Scientist: A phenylalanine sits beside an isoleucine in a loop of our target, a DUF2922 domain-containing protein from Companilactobacillus. How does the starting nanobody meet it?

Target: MKKLQLSFKTAAGKRRDLVLNYVKDDLDPLVVKNAMDKITASKIFEKDTVQLFAEVASAKYVQRTETEIFKTKLS

Starting nanobody: QVQLVESGGGLVQPGGSLRLSCAASGFTFSEVVMNWVRQPPGKGLEWVSAIGRNPKNTYYADSVEGRFTIIRDNDKKMVYLQMTSLKTEDTAVYYCARVAQDYDDPGTYYIQPEGQGTQVTVSS

The two are predicted to dock like this:
Amino acid sequence: MKKLQLSFKTAAGKRRDLVLNYVKDDLDPLVVKNAMDKITASKIFEKDTVQLFAEVASAKYVQRTETEIFKTKLS
Amino acid sequence: QVQLVESGGGLVQPGGSLRLSCAASGFTFSEVVMNWVRQPPGKGLEWVSAIGRNPKNTYYADSVEGRFTIIRDNDKKMVYLQMTSLKTEDTAVYYCARVAQDYDDPGTYYIQPEGQGTQVTVSS
């Protein structure tokens, strides 16, 4: 299962990420960009008068793969 | 322990209306951004709507804008999704979800379902 990682900058230029788990993996880039633009316009994620997601930076899918080298019985 | 319990789903005809409810416990509800996400049959999750700590700050996906309204009641720890003008493509399991900060990376926030969800089926 892939995660969708939406990266933004705060008004102070710091990077902040919003991650959705278990998303479908074929989203149209324009749909994603439009959603991120709406997030920045809505101010729904303001905290202590600071907008956490003030400016769109990037979006990517993130997938973790683990390859087990060995496993022991510990219990 | 965090619990989110969704309810209010059902079978409706196209053009119909439903109101979904989400009962929350185990966290400081009034300080958390709340969301609705949905999973259509055989597909991954779609983000539907969100509501900020200030209930006037809302987000809607383009596919539901103008048809759905998210509402929160901090006293009752409830989130609602008022759905109107329902379409067959709205058929999905609907989940409410909180925005949670990553303990190991405070600059990262997650949206993920935590409940069983409620089924909405729009069919003629």
């Amino acid at each position: 299962m892939k995660k969708l990682q939406l990266s933004f900058k705060t008004a102070a230029g710091k990077r902040r990420d919003l991650v959705l788990n278990y998303v479908k993996d074929d989203l149209d880039p324009l749909v994603v960009k439009n959603a991120m633009d709406k997030i920045t316009a809505s101010k729904i994620f303001e905290k202590d008068t600071v907008q956490l997601f003030a400016e769109v930076a990037s979006a990517k899918y993130v997938q973790r793969t683990e390859t087990e080298i060995f496993k022991t019985k510990l219990s | 322990q965090v619990q989110l319990v969704e309810s209010g789903g059902g079978l409706v005809q196209p053009g119909g209306s439903l109101r979904l409810s989400c009962a929350a416990s185990g966290f400081t509800f009034s300080e958390v951004v709340m969301n609705w996400v949905r999973q259509p049959p055989g597909k991954g999750l779609e983000w539907v709507s969100a509501i900020g700590r200030n209930p006037k700050n809302t987000y809607y996906a383009d596919s539901v804008e103008g048809r759905f309204t998210i509402i929160r009641d901090n006293d009752k720890k409830m989130v609602y999704l008022q759905m109107t003008s329902l379409k067959t493509e709205d058929t999905a399991v609907y989940y409410c979800a909180r925005v949670a900060q990553d303990y190991d990376d405070p600059g990262t926030y997650y949206i993920q379902p935590e409940g069983q969800g409620t089924q909405v089926t729009v069919s003629s």

Colleague: Every structure and binding verdict here is computed, not measured. Numbering is sequential along each chain, without an antibody scheme. That phenylalanine is Phe45, covered by binder Val33, Trp47 and Val99. Binder Gly107, Tyr109 and Ile111 pair through backbone hydrogen bonds with a target strand at Asp17 and Val19.

Scientist: What do the binder mutations Gly52Pro, Tyr110Phe and Gln112Arg do?

Colleague: They are predicted to weaken binding greatly. Originally, Gly52 grazes target Ile44, Tyr110 rests on target Val19, and Gln112 hydrogen-bonds to target Asn21. The mutant cannot be placed reliably, so its contacts are unknown.

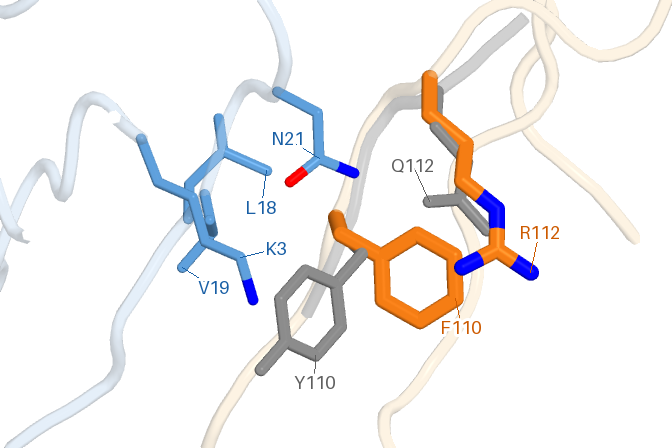
Tyr110Phe and Gln112Arg near target Val19 and Asn21, with old side chains gray, new ones orange and target residues blue. Here and below, any dashes link polar atoms that lie close in one sampled model; the text goes by what most predictions agree on, which may be fewer bonds.

Scientist: And Gly107Arg, Thr108His and Tyr109Val?

Colleague: This trial is predicted to impair binding. The backbone pairing survives and His108 hydrogen-bonds to target Asp17, but Val109 touches target Leu18 instead of Leu52 and Phe53. Arg107 also approaches the target's positive Arg15. Lost ring contacts or repulsion could contribute.

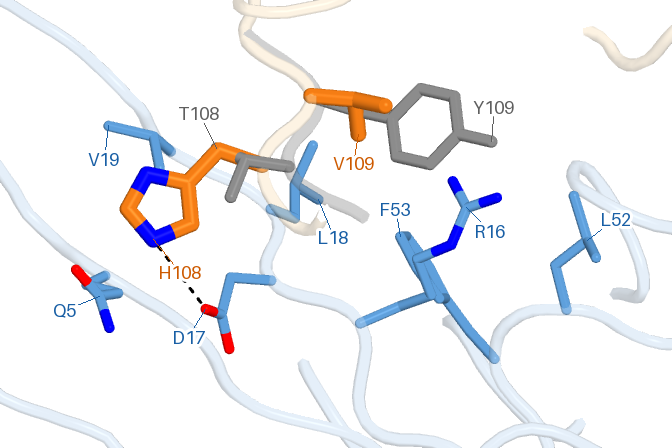
Tyr109Val and Thr108His near target Asp17, Leu52 and Phe53.

Scientist: What about Ala50Ile, Tyr59Arg, Thr108Gly and Tyr110Phe?

Colleague: They are predicted to be very harmful. The original residues touch target Ile44, Lys38, Asp17 and Val19, so both loop and strand contacts are at stake. No dependable structure shows what replaces them.

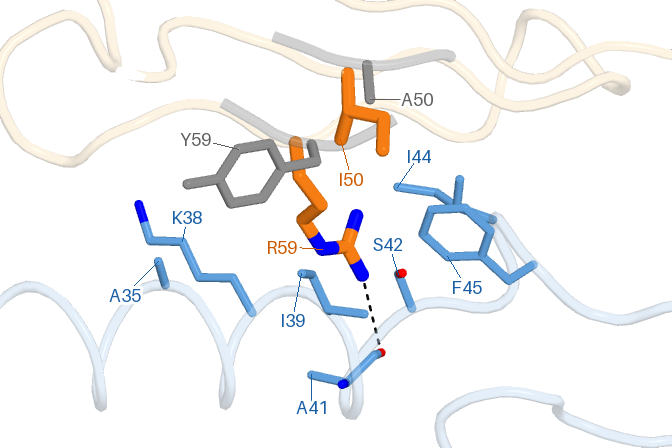
Tyr59Arg and Ala50Ile near target Lys38 and Ile44.

Scientist: How do Val33Asn, Thr58Leu, Gln101Val and Gly107Ser fare?

Colleague: Binding is predicted to weaken. Asn33 trades nonpolar contact with target Ile44 for a hydrogen bond to its backbone, and binder Ala50 and Tyr59 lose Ile44 too. Uncovering that hydrophobic side chain may be costly. Ser107 keeps the backbone bond, Leu58 stays peripheral, and Val101 has no steady partner.

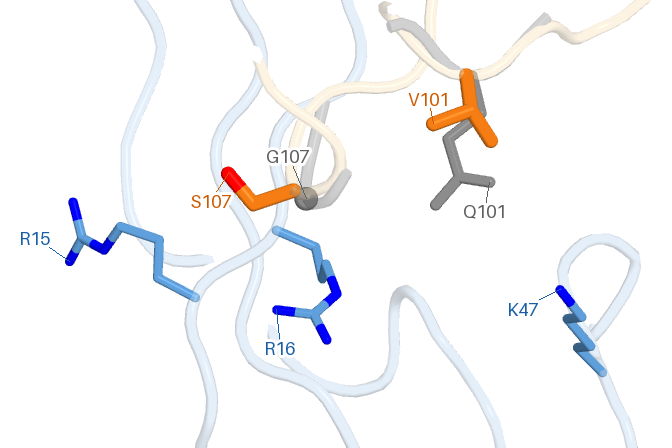
Gly107Ser and Gln101Val near target Arg15, Arg16 and Lys47.

Scientist: Asn57Ser, Val99Leu, Tyr109Met and Ile111Val?

Colleague: Together they are predicted to be deleterious. Leu99 still meets target Phe45, but Ser57 loses target Lys43, Met109 loses target Leu52 and Phe53, and Val111 loses target Leu18. The smaller side chains probably bury less surface.

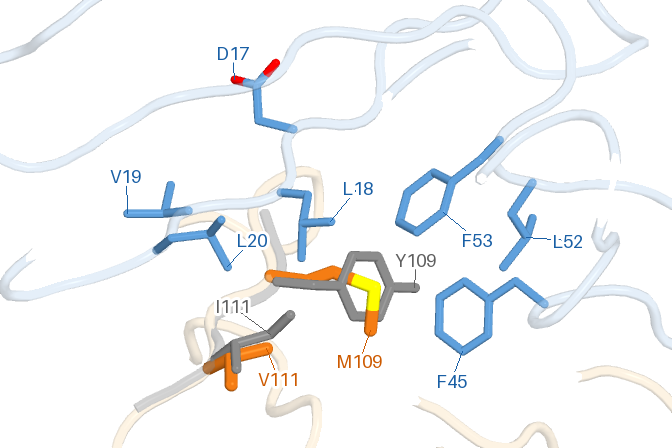
Tyr109Met and Ile111Val near target Leu18, Leu20, Leu52 and Phe53.

Scientist: What happens with Val33Ser, Gly107Asp and Tyr110Asn?

Colleague: They are predicted to impair binding. Asp107 gains a salt bridge to target Arg16, and Ser33 hydrogen-bonds to the backbone of target Ile44. However, nonpolar contact with Ile44 thins, Asn110 only skims target Val19, and binder Arg53 loses target Glu46 and Lys47. The polar gains apparently fall short.

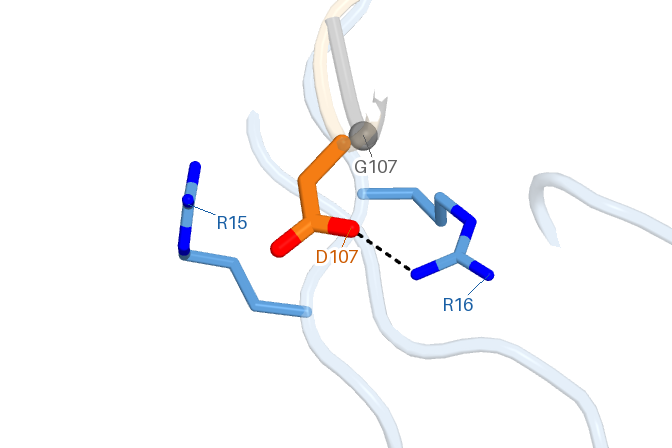
Gly107Asp near target Arg15 and Arg16.

Scientist: And Val33Ser and Gly107Asp with Asn57Tyr and Gln112Asp?

Colleague: That combination is predicted to be neutral. Ser33 behaves as before, Asp107 pairs with target Lys14, and Asp112 keeps the hydrogen bond to target Asn21. Tyr57 lies against target Lys43 and Ile44 without asparagine's hydrogen bond. Elsewhere, salt bridges appear while binder Ile111 loses target Leu20, so gains and losses may cancel. The starting design remains the running best.

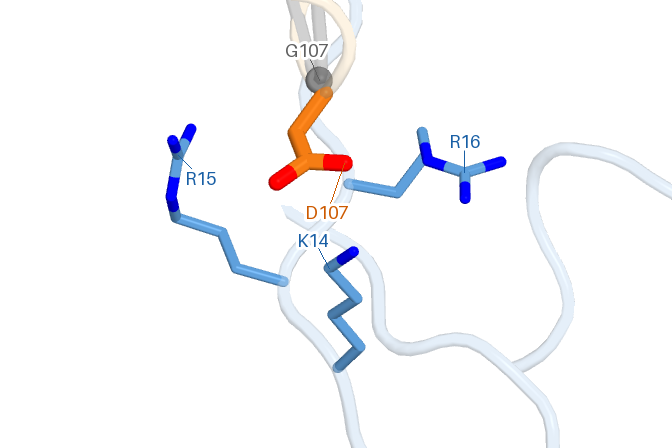
Gly107Asp near target Lys14, Arg15 and Arg16.

Scientist: What of Gly107Ala, Thr108Ser and Tyr109Ile?

Colleague: These are predicted to weaken binding. Ala107 keeps the backbone bond, while Ser108 only brushes the strand. Ile109 reaches target Leu18, Phe45 and Phe53 but not Leu52, and some contacts with target Ile44 and Leu20 disappear. Hydrophobicity alone may not substitute for tyrosine's shape.

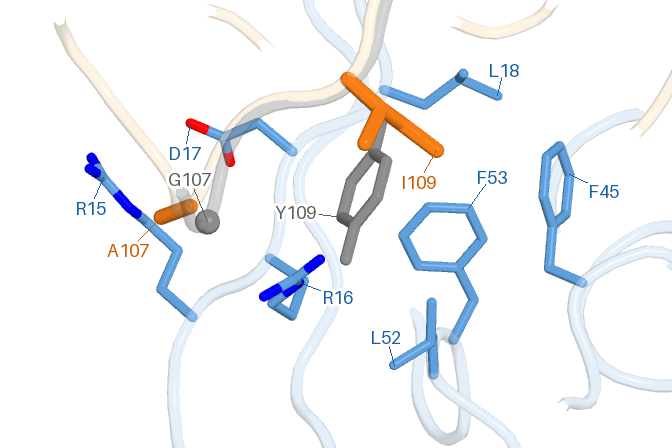
Tyr109Ile and Gly107Ala near target Leu18, Phe45, Leu52 and Phe53.

Scientist: Tyr110Val, Ile111Met and Gln112Leu?

Colleague: They are predicted to be strongly deleterious. The original trio contacts the target from Leu18 through Asn21. Leucine cannot make glutamine's side-chain hydrogen bond, but without a trustworthy model the cause stays open.

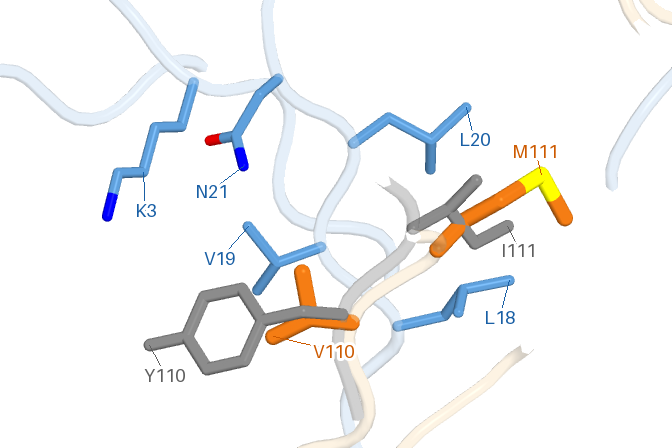
Ile111Met and Tyr110Val near target Leu18, Val19 and Leu20.

Scientist: How about Asn57Glu, Tyr109His, Tyr110Glu and Ile111Met?

Colleague: Binding is predicted to weaken sharply, and the binder's placement is uncertain. The two tyrosines originally meet target Leu52, Phe53 and Val19, nonpolar partners that may suit histidine and glutamate poorly.

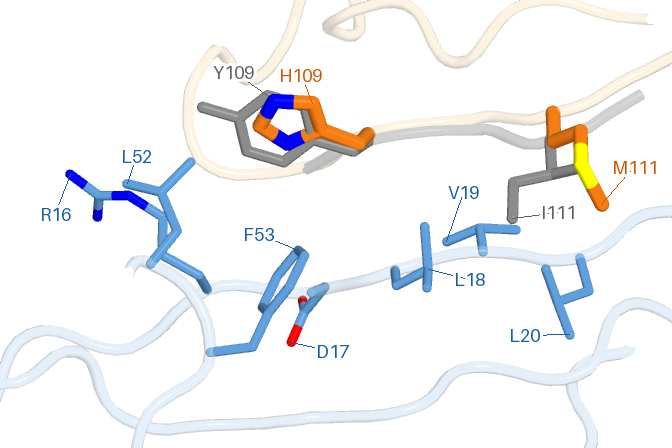
Tyr109His and Ile111Met near target Leu18, Leu20, Leu52 and Phe53.

Scientist: What do Val33Ile, Asn57Thr and Thr108Ser give?

Colleague: They are predicted to be harmful. The old side chains contact target Lys43, Ile44, Phe45 and Asp17. These mutations are chemically mild, and no reliable new contacts are available to explain the result.

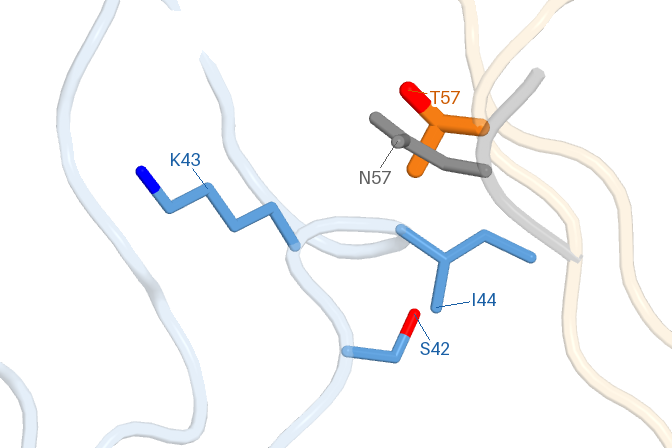
Asn57Thr near target Ser42, Lys43 and Ile44.

Scientist: And Ala50Arg, Tyr59Leu, Val99Leu and Tyr110Arg?

Colleague: This set is predicted to impair binding severely. Arginines replace residues touching target Ile44 and Val19, where bulky charges could be hard to accommodate. That is conjecture, since no convincing complex emerges.

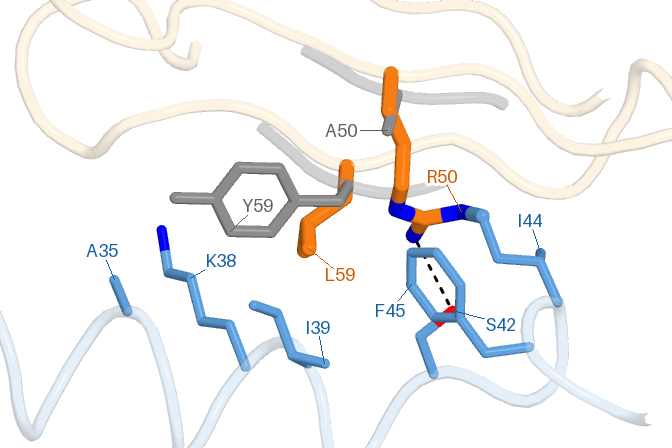
Tyr59Leu and Ala50Arg near target Lys38, Ile44 and Phe45.

Scientist: Asn57Tyr, Gly107Asp and Tyr110Asn?

Colleague: They are predicted to be harmless, leaving the running best unchanged. Tyr57 again rests against target Lys43 and Ile44, Asp107 keeps the backbone bond, and Asn110 exchanges target Val19 for a hydrogen bond to Asn21. New contacts with target Tyr22 and Lys24 may offset binder Tyr109 losing target Leu52.

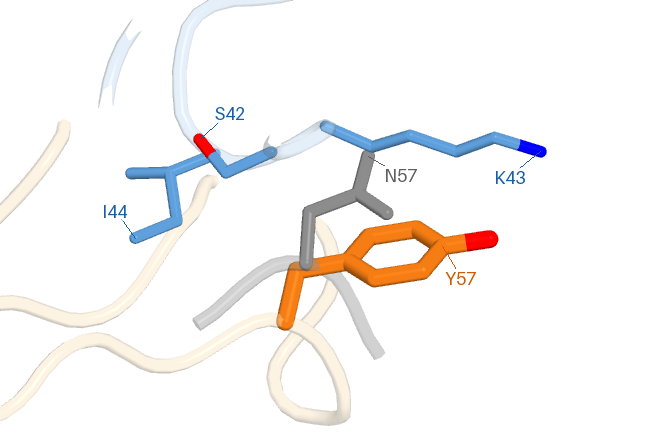
Asn57Tyr near target Ser42, Lys43 and Ile44.

Scientist: How do Gly52Glu, Tyr109Gln and Tyr110His turn out?

Colleague: They are predicted to be highly deleterious. Glutamate adds bulk and charge where glycine grazes target Ile44, and more polar residues replace the tyrosines lying against target Leu52, Phe53 and Val19. Any of these could fit badly, but the modelled complex is too uncertain to tell.

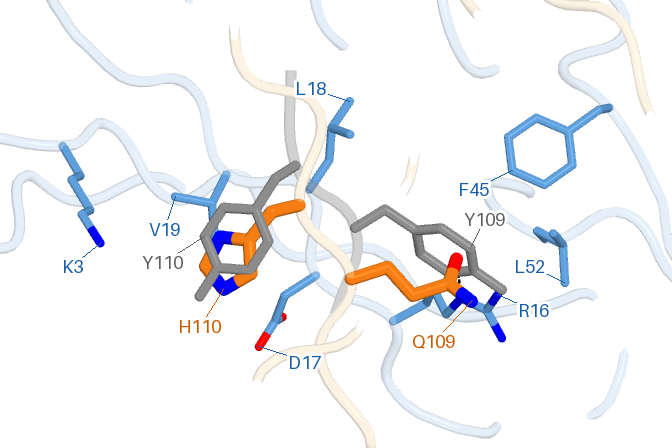
Tyr109Gln and Tyr110His near target Leu18, Val19, Phe45 and Leu52.

Scientist: What about Asn57Tyr, Tyr59Thr and Val99Ile?

Colleague: They are predicted to improve binding. Tyr57 touches target Lys43 and Ile44 without the old hydrogen bond, Thr59 keeps target Ile44 but releases Lys38, and Ile99 stays on target Phe45, perhaps filling that space better. The binder's framework gains target Leu20 and Lys24 contacts, though its Trp47 loses target Ile39. No mutation earns individual credit, and all three enter the running best.

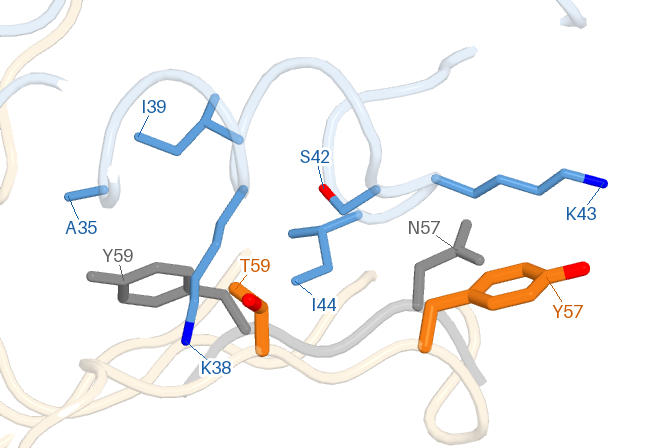
Asn57Tyr and Tyr59Thr near target Lys38, Lys43 and Ile44.

Scientist: On that design, what do Thr58Phe, Thr59Glu and Tyr109Val do?

Colleague: Binding is predicted to weaken greatly. Phe58 only brushes target Ile44, as threonine does, and Glu59 touches target Lys38 as well as Ile44. Val109 again keeps the backbone pairing but trades target Leu52 and Phe53 for Leu18, probably being too short to reach them. Binder Asp105 also nears the target's negative Asp17, and two of the recently gained framework contacts vanish, which may add to the cost.

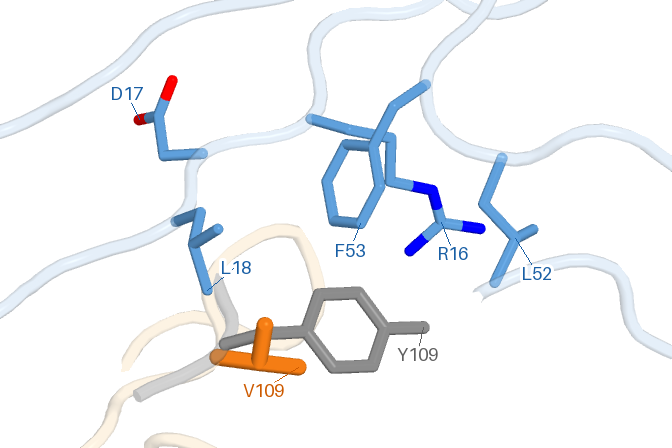
Tyr109Val near target Leu18, Leu52 and Phe53.

Scientist: And Val33Ile, Tyr57Arg, Thr58Val and Gly107Lys?

Colleague: They are predicted to strengthen binding greatly, and all four are carried forward. Ile33 covers target Ile44 and Phe45 with a larger nonpolar side chain. Arg57 gives up target Ile44 but restores a hydrogen bond to the backbone of target Lys43. Val58 stays peripheral, and Lys107 keeps the backbone bond to target Asp17. Binder Thr59 gains target Ser42 and binder Gln101 hydrogen-bonds to target Lys47, while a few other contacts fade. The added bulk and hydrogen bonds may help, but Val33Ile also appears in a trial predicted to be harmful, and the contacts do not fully explain so large a gain.

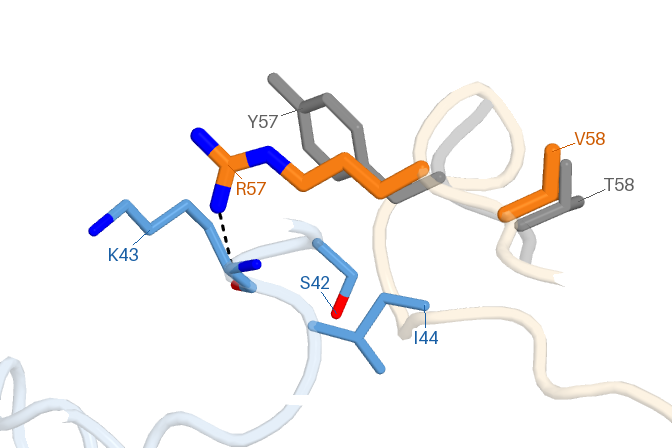
Tyr57Arg and Thr58Val near target Ser42, Lys43 and Ile44.

Scientist: Which design is best overall?

Colleague: That one, which is predicted to bind far better than the start. It carries Val33Ile, Asn57Arg, Thr58Val, Tyr59Thr, Val99Ile and Gly107Lys, and its interface is modelled with confidence.

Final nanobody: QVQLVESGGGLVQPGGSLRLSCAASGFTFSEVIMNWVRQPPGKGLEWVSAIGRNPKRVTYADSVEGRFTIIRDNDKKMVYLQMTSLKTEDTAVYYCARIAQDYDDPKTYYIQPEGQGTQVTVSS

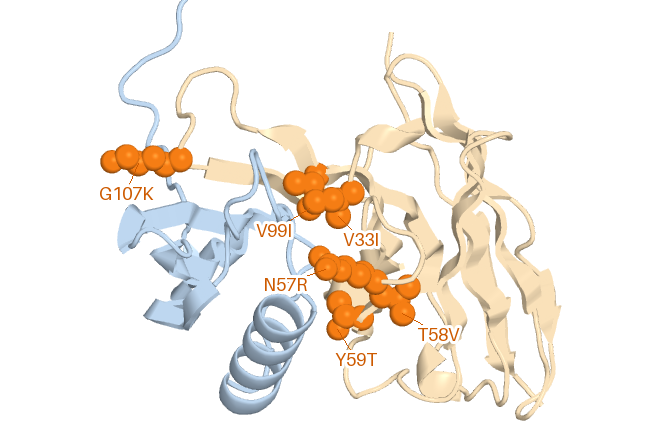
The whole final complex, with the target pale blue, the binder pale orange and side chains that differ from the start as orange spheres.

Scientist: So what does this target want from a binder?

Colleague: The predictions favor a binder that pairs with the target's strand and covers its hydrophobic loop. On the strand, binder positions 107, 109 and 111 supply backbone hydrogen bonds to target Asp17 and Val19. Position 107 keeps its bond with many side chains, whereas tyrosine is favored at 109, reaching target Leu52 and Phe53, and isoleucine at 111, against target Leu18 and Leu20. Binder Tyr110 rests on target Val19.

At the loop, the favored design has branched nonpolar isoleucines at 33 and 99 on target Phe45, a compact threonine at 59 on target Ile44, and hydrogen-bond donors at 53 and 57 for the backbone of target Glu46 and Lys43. Around these, binder Leu45 meets target Leu20 and Tyr22, binder Trp47 lies on the target's helix, and the binder's acidic Glu46, Asp62 and Glu65 form salt bridges with target Lys24 or Lys38.

The predictions argue against replacing binder Tyr109 or Ile111 and against enlarging binder Ala50 or Gly52, and they show no gain from polar residues at 33. Every mutation comes with others, so these preferences are inferences from combinations.